Edits to a minibinder against a dATP/dGTP diphosphohydrolase N-terminal domain-containing protein

The starting design was an 88-residue minibinder that sat with its second and third helices against a dATP/dGTP diphosphohydrolase N-terminal domain-containing protein, or possibly one domain of it. The structures and binding changes described here were all predicted, and none was measured.

Target: MSKGKWICTECGKLEKDCLCLLDAENFEADMVNHPPHYKDASGVECCQVTDLMMFNAASCFKYLYRCGNKWDDIEDLKKAVWYAKRSYLTGDNEQPNSLEWDNNIKNIASYREGGIYKAMTAIRSYSWVAVAAFIENEIARLESEQ

Starting design: QLTEEELDKQYNKLQKEKLKRLEEKLKKKGKKKFTPIEIATLMFEAGEETSDEALKSGVLSEEDAAKIRYRSYESKDEYFFKVLEKSQ

In silico complex, binder last:
């Protein structure tokens, strides 16, 4: 089962196949009144999680959220781990005090497997060193399979 | 429904149980040194098992358990490094 594939909420196509943003007139109007959002299989938008987080933490989660295609994931995972390390180096303890935030991550993560699932779960605990470890292990695993 | 003080007490109790499970897992592996990924994996397992037992026992609602799970009165990274140092 393909988890983590991005689907345009307006046309239902994968992000790479989506044509909704090609019409410049509709694009500008839609960006103001109805900004396009992409949802993964969970139905939870990435911004529902990241809007409550500081930049490095939010960026880490965003790149994990984008994952869903093995070797295409390696570049995003490298970015995610960089931001996880930034989060622990800057001492980010600003975990959102929101049950909805926690449930949103849980629901998103339930459609992931292996190291990506574990990394998202570690974000629910703001364990940035663990997040980085799981992401690095996943990168190594994927690189060994190339 | 639990008060904030009661939630803090349950959090501390569950953290002690998680740490006990983690120490048992480290001992069972029979190793003197652990890599960061090994520690992260065992911490993940201990956390999941502790959460599952708390929910199964019926002592905590899912809402209260979630409030306890993501609360942090100590840096999780500080604790991670303490375990890593002891394993060296």
């Amino acid at each position: 089962m393909s988890k983590g594939k991005w689907i345009c909420t307006e046309c239902g196509k994968l992000e790479k196949d989506c044509l909704c943003l090609l019409d410049a007139e509709n694009f500008e109007a839609d960006m103001v009144n109805h900004p396009p959002h992409y949802k993964d299989a969970s139905g939870v938008e990435c911004c529902q999680v990241t809007d409550l987080m500081m930049f490095n933490a939010a960026s880490c989660f965003k790149y994990l959220y984008r994952c869903g295609n093995k070797w295409d994931d390696i570049e995003d995972l490298k970015k995610a781990v960089w931001y996880a390390k930034r989060s622990y180096l800057t001492g980010d303890n600003e975990q959102p005090n929101s049950l909805e935030w926690d449930n949103n991550i849980k629901n998103i993560a339930s459609y992931r497997e292996g190291g990506i699932y574990k990394a998202m779960t570690a974000i629910r605990s703001y364990s940035w060193v663990a997040v980085a470890a799981f992401i690095e292990n996943e990168i190594a695993r994927l690189e060994s399979e190339q | 429904q639990l008060t904030e003080e009661e939630l803090d007490k349950q959090y501390n109790k569950l953290q002690k149980e998680k740490l006990k499970r983690l120490e048992e897992k480290l001992k069972k592996k029979g190793k003197k040194k652990f890599t960061p990924i090994e520690i992260a994996t065992l911490m993940f397992e201990a956390g999941e098992e502790t959460s599952d037992e708390a929910l199964k026992s019926g002592v905590l609602s899912e809402e209260d358990a979630a409030k306890i799970r993501y609360r942090s009165y100590e840096s999780k990274d500080e604790y991670f490094f303490k375990v890593l140092e002891k394993s060296q």

On the binder's helix 2, I37 lay against target F134 and N137, A40 against A130 and F134, and F44 against Y117, K118, T121 and F134. On helix 3, R69 formed a salt bridge with target D102, close to the like charge of R124, and Y70 hydrogen bonded along the target loop from Q95 to S98. Binder D77 hydrogen bonded to the backbone of target W128 and V129, while binder F80 and F81 rested on V129. This design was the first baseline, and every edit below is to the binder.

1. F44L+F80M ranked lower than the baseline. F44 had covered the target patch around F134, and F80 had touched target V129. With both rings replaced, the variant had no reliable pose. Leucine and methionine are hydrophobic too, so the broad aromatic shape may have mattered at one or both sites.

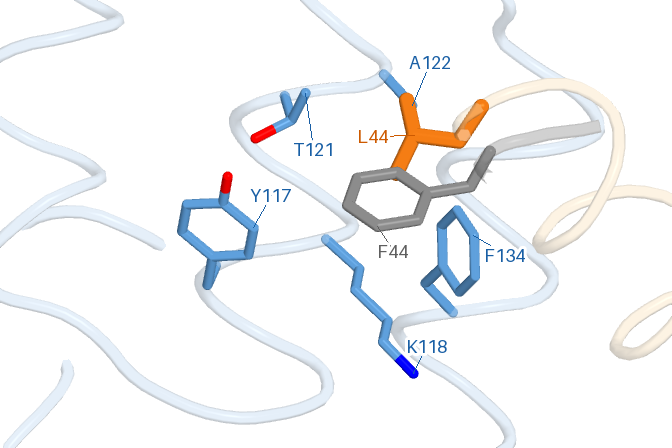
F44L beside target Y117, K118, T121 and F134, with the old side chain gray, the new one orange and target residues blue. Throughout, dashed lines are the polar contacts of just the one model drawn; the description keeps to bonds found in a majority of the models.

2. F44M+R69L was predicted to diminish binding. Flexible methionine replaced the ring at 44, and leucine could not keep the salt bridge from R69 to target D102. No dependable placement emerged, and either edit could have been responsible.

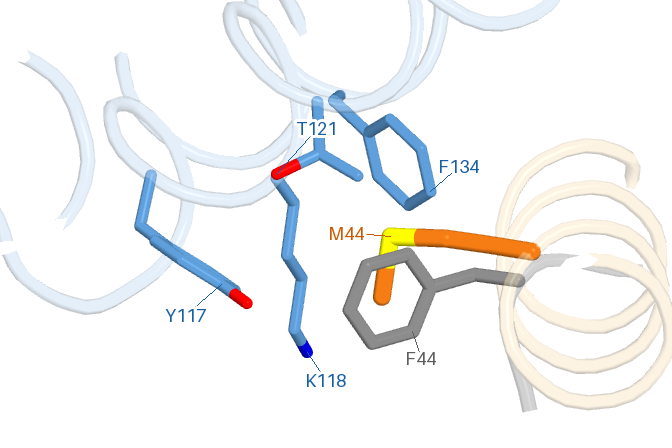
F44M with target Y117, K118, T121 and F134.

3. F44V+E63D scored far below the baseline, leaving the pose uncertain. E63 had made no lasting contact, so the likelier cause was valine, which is probably too short to span target Y117, K118, T121 and F134.

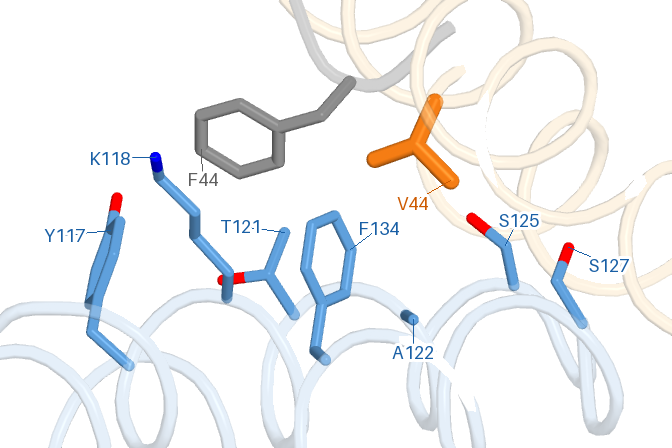
F44V overlaid on the earlier pose, near target Y117, K118, T121 and F134.

4. F44M+E63M gave a large predicted loss and no trustworthy pose. Methionine at 44 was now paired with an edit at a position without steady target contact. This strengthened the inference that hydrophobic character alone could not replace F44.

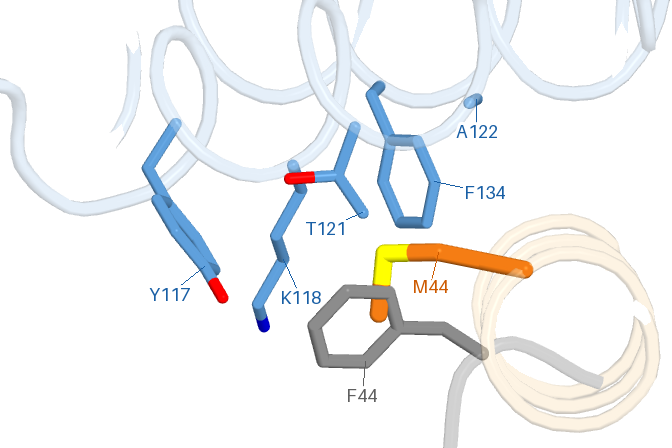
F44M among target Y117, K118, T121, A122 and F134.

5. S75H+F80M was expected to reduce affinity sharply, and the binder could not be placed with confidence. S75 had no regular target partner, whereas F80 had leaned on target V129. Losing that ring was a plausible cause, though the bulkier histidine could also have interfered.

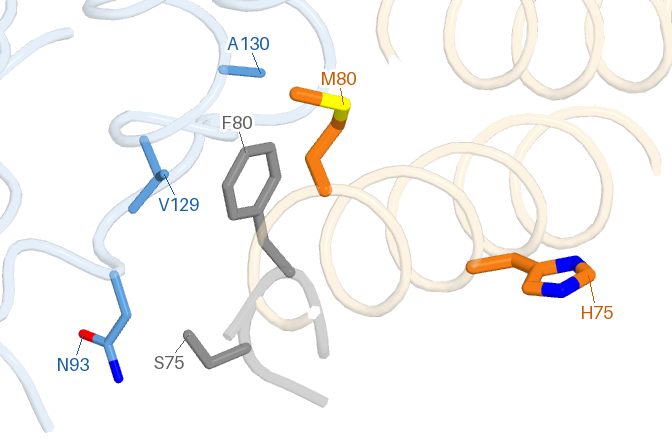
F80M and S75H with target N93, V129 and A130.

6. S51M+A66Q ranked far higher and became the baseline. Neither serine nor methionine at 51 made steady target contact. A66 had grazed target L99 and D102, and Q66 only grazed L99, so these contacts did not explain the gain. Both new residues favor helices and may have steadied the binder.

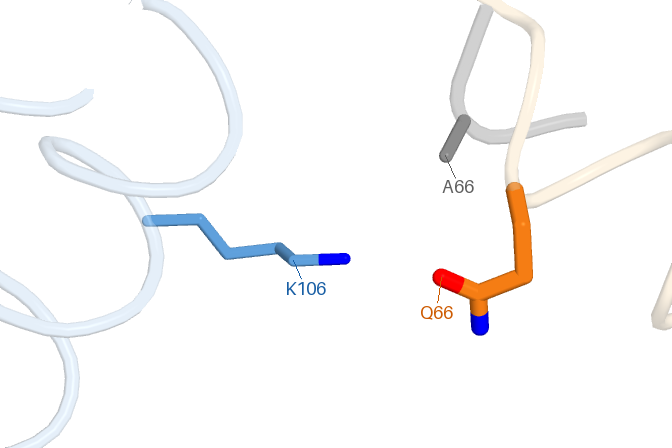
A66Q near target K106, with the old binder overlaid on the new pose.

7. F44L+F81Y scored far below the new baseline. L44 kept target K118, T121 and F134 but no longer reached Y117. F81 had by now been touching target Y88 as well as V129, and Y81 kept only V129. The pose shifted, bringing binder I37 to target A133 and binder K76 to S125 and S127. These additions apparently did not make up for the thinner aromatic packing.

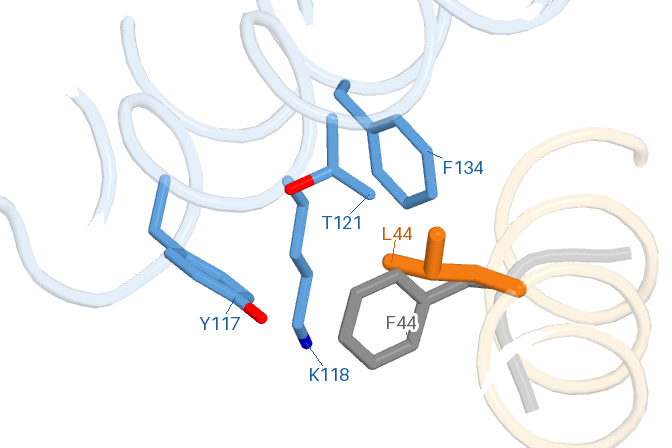
F44L next to target Y117, K118, T121 and F134.

8. I68V+R69K brought a steep predicted loss, with no convincing pose. I68 had no stable target contact, but in this baseline R69 hydrogen bonded to target N97 and lay against L99. Lysine keeps the charge without arginine's flat, hydrogen-bonding guanidinium group, suggesting that charge alone was insufficient.

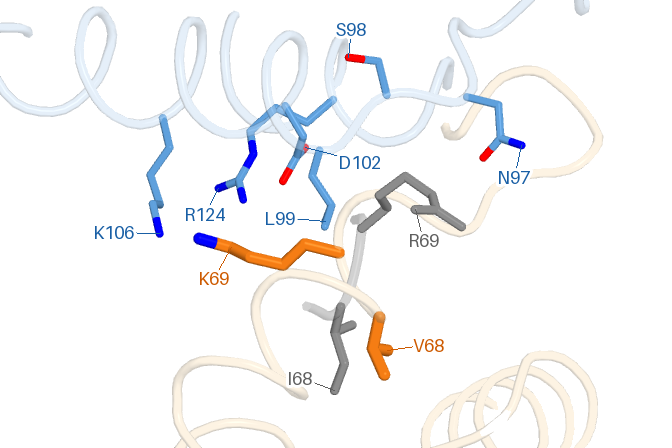
R69K and I68V overlaid on the earlier pose, near target N97, L99, D102 and R124.

9. E48Q+Y70G ranked far lower. Q48 brushed target Y117 and T121 just as E48 had. Y70 had been resting on target T121 and R124, whereas G70 merely skimmed Q95. The binder moved, adding contacts from its I37 to target A133, E62 to L99 and Q66 to the backbone of P96. Removing the ring may have cost support in this pose, but the lost charge at 48 could also have mattered.

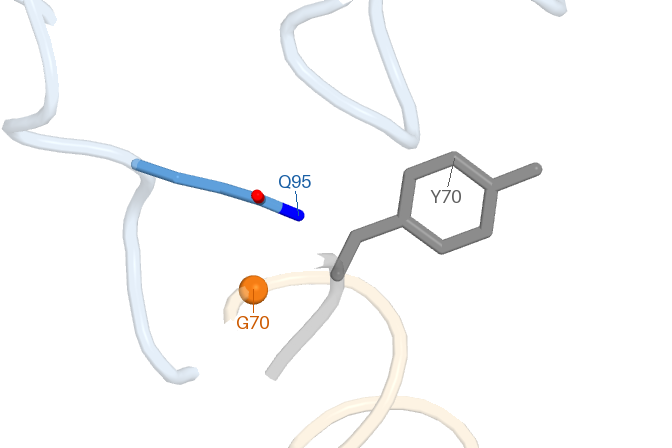
Y70G near target Q95, with the old binder overlaid on the new pose.

10. E4K+Y70D was predicted to diminish binding greatly, and no reliable pose was found. E4, on helix 1, had no steady target contact. Aspartate at 70 replaced the ring lying on target T121 and R124 with a short, charged group, which may have been costly to bury.

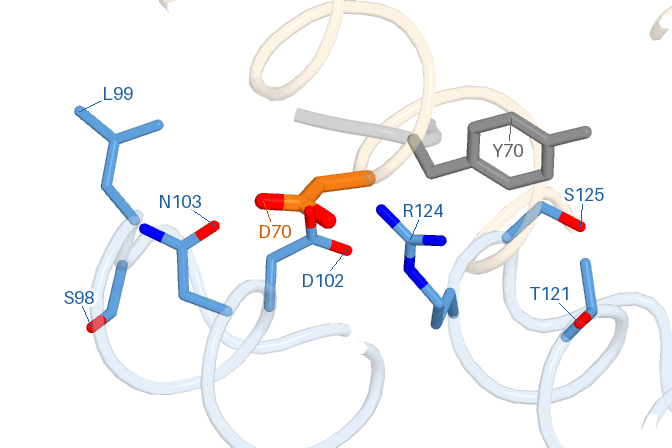
Y70D overlaid on the earlier pose, near target L99, D102, T121 and R124.

11. Y73G+K76D was predicted to boost binding, and both edits were carried forward. Y73 had made no consistent contact, while G73 came lightly against target S125 and Y126. K76 had only brushed target S125 and S127, but D76 hydrogen bonded to S127. In the shifted pose, binder R69 regained its salt bridge to target D102 and made a backbone hydrogen bond with Q95, and binder D77 settled against S127. Shorter side chains probably let helix 3 approach this loop, where aspartate could accept a bond from the serine.

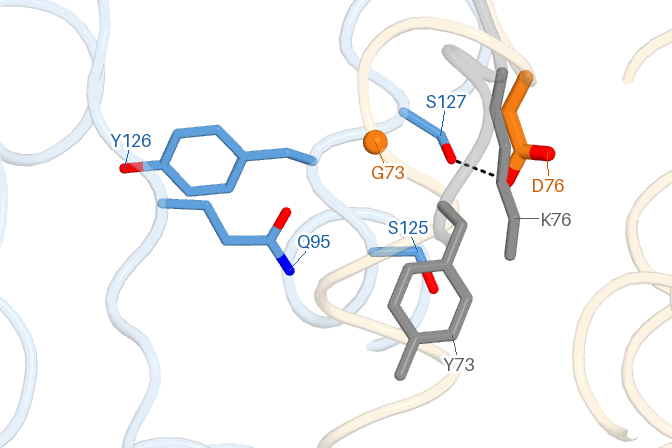
K76D and Y73G with target Q95, S125, Y126 and S127.

12. F44V+Q66L scored far below this baseline and left the placement unresolved. Q66 had come to hydrogen bond with target N97 while lying on S98, L99 and D102. Leucine lacks the amide for that bond, and valine again shrank the side chain facing target F134, so both edits may have contributed.

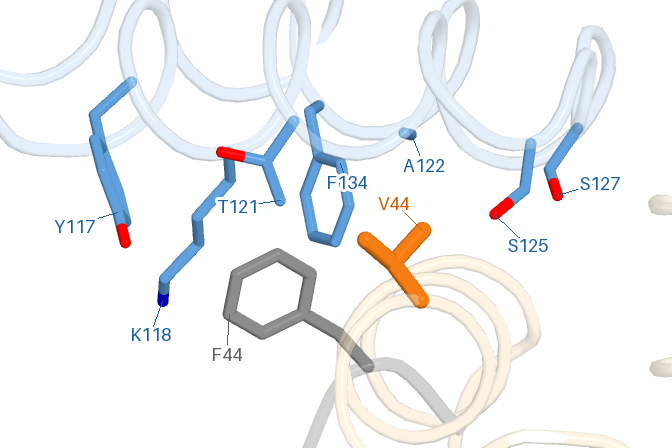
F44V overlaid on the earlier pose, beside target Y117, K118, T121 and F134.

13. F44K+E63N was expected to reduce affinity severely. E63 had only grazed target L99. Lysine at 44 put a positive charge where the ring had met target F134 and K118, a likely mismatch with both, though there was no dependable pose to confirm it.

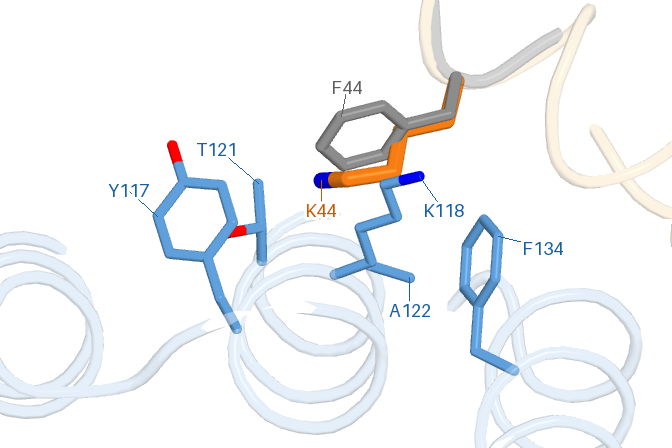
F44K overlaid on the earlier pose, among target Y117, K118, T121 and F134.

14. E48Q+D76L produced a large predicted loss. Position 48 only traded a faint touch on target T121 for one on Y117. L76 gave up the hydrogen bond to target S127, which binder D77 took over. Binder Q66 also lost target N97 and S98, and binder R69 lost its bond with Q95. D76 may therefore have helped align helix 3, although E48Q was never tested alone.

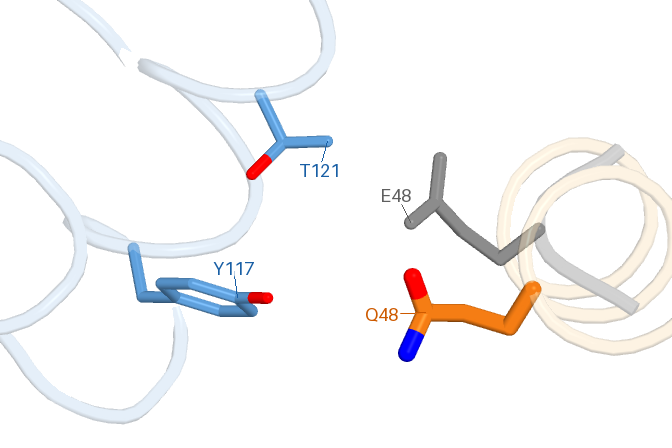
E48Q with target Y117 and T121.

15. Y70G+F81L ranked higher and became the baseline. Y70 had now been lying on target Q95, P96 and N97, while G70 lightly touched N93, Q95, R124 and S125. L81 retained target Y88 and V129 but dropped M1. Binder Q66 moved its hydrogen bond from target N97 to Q95, binder R69 lost its Q95 bond but reached S125, and binder E74 met N93. Y70G had also appeared in losing variant 9, so its effect seemed to depend on the pose or the accompanying edits. Here it may have made room for closer seating.

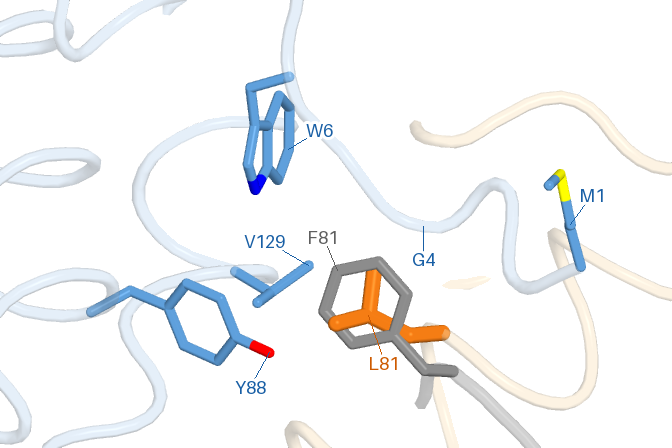
F81L with target M1, Y88 and V129.

16. A40S+E85R scored below the baseline. A40 had nestled against target A130 and F134, whereas S40 only skimmed V129, A130 and A133. R85 lost the faint contact E85 had with target K3. As the pose shifted, binder I37 left target F134 and N137 for A133, binder T41 met A133 and F134, and binder F44 lost K118. A hydroxyl probably suited this nonpolar patch poorly, though R85 may also have been repelled by K3.

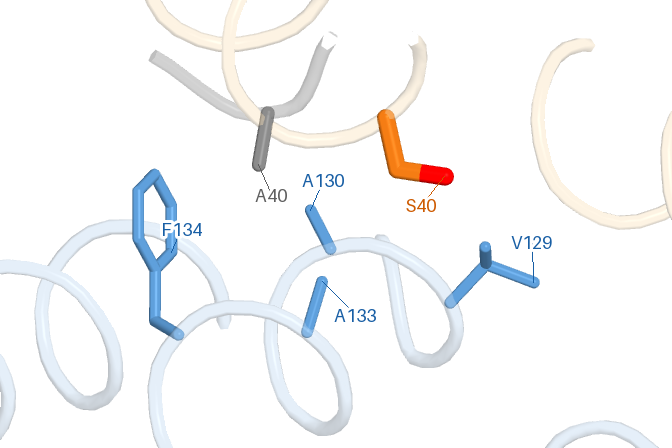
A40S with target V129, A130, A133 and F134.

The best design was variant 15, carrying S51M+A66Q+Y70G+Y73G+K76D+F81L. It ranked far higher than the start, and its interface was predicted with confidence.

Final design: QLTEEELDKQYNKLQKEKLKRLEEKLKKKGKKKFTPIEIATLMFEAGEETMDEALKSGVLSEEDAQKIRGRSGESDDEYFLKVLEKSQ

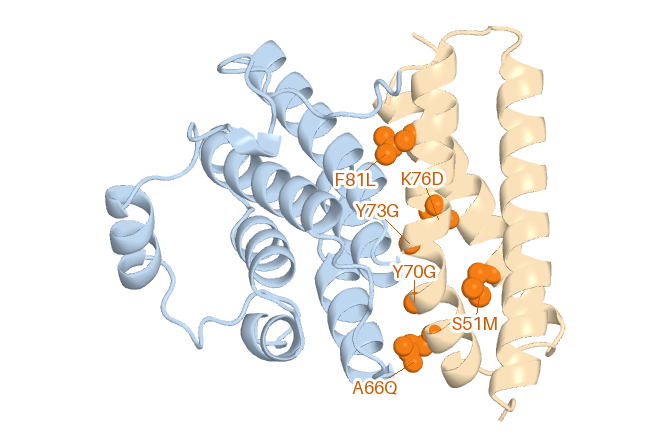
The final complex, with the target pale blue, the binder pale orange and side chains that differ from the start as orange spheres.

Because edits came in pairs, the preferences at single positions remain inferences. On binder helix 2, the predictions favored a nonpolar face against target F134 and its neighbors, made of I37, a small A40 and an aromatic F44. At the far end of helix 3, they favored hydrophobic F80 and L81 over target V129, with L81 also reaching Y88.

Along the rest of helix 3, the predictions favored specific polar partners: binder Q66 for target Q95, R69 for D102, E74 for N93, D76 for S127, and D77 for the backbone of W128 and V129. Glycine suited position 73, whose backbone finally hydrogen bonded to that of target S125, while glycine at 70 was favored only in the later setting. The predictions argued against smaller, flexible or charged replacements for F44, serine at 40, leucine at 66, 69 or 76, lysine at 69, aspartate at 70, methionine at 80 and tyrosine at 81.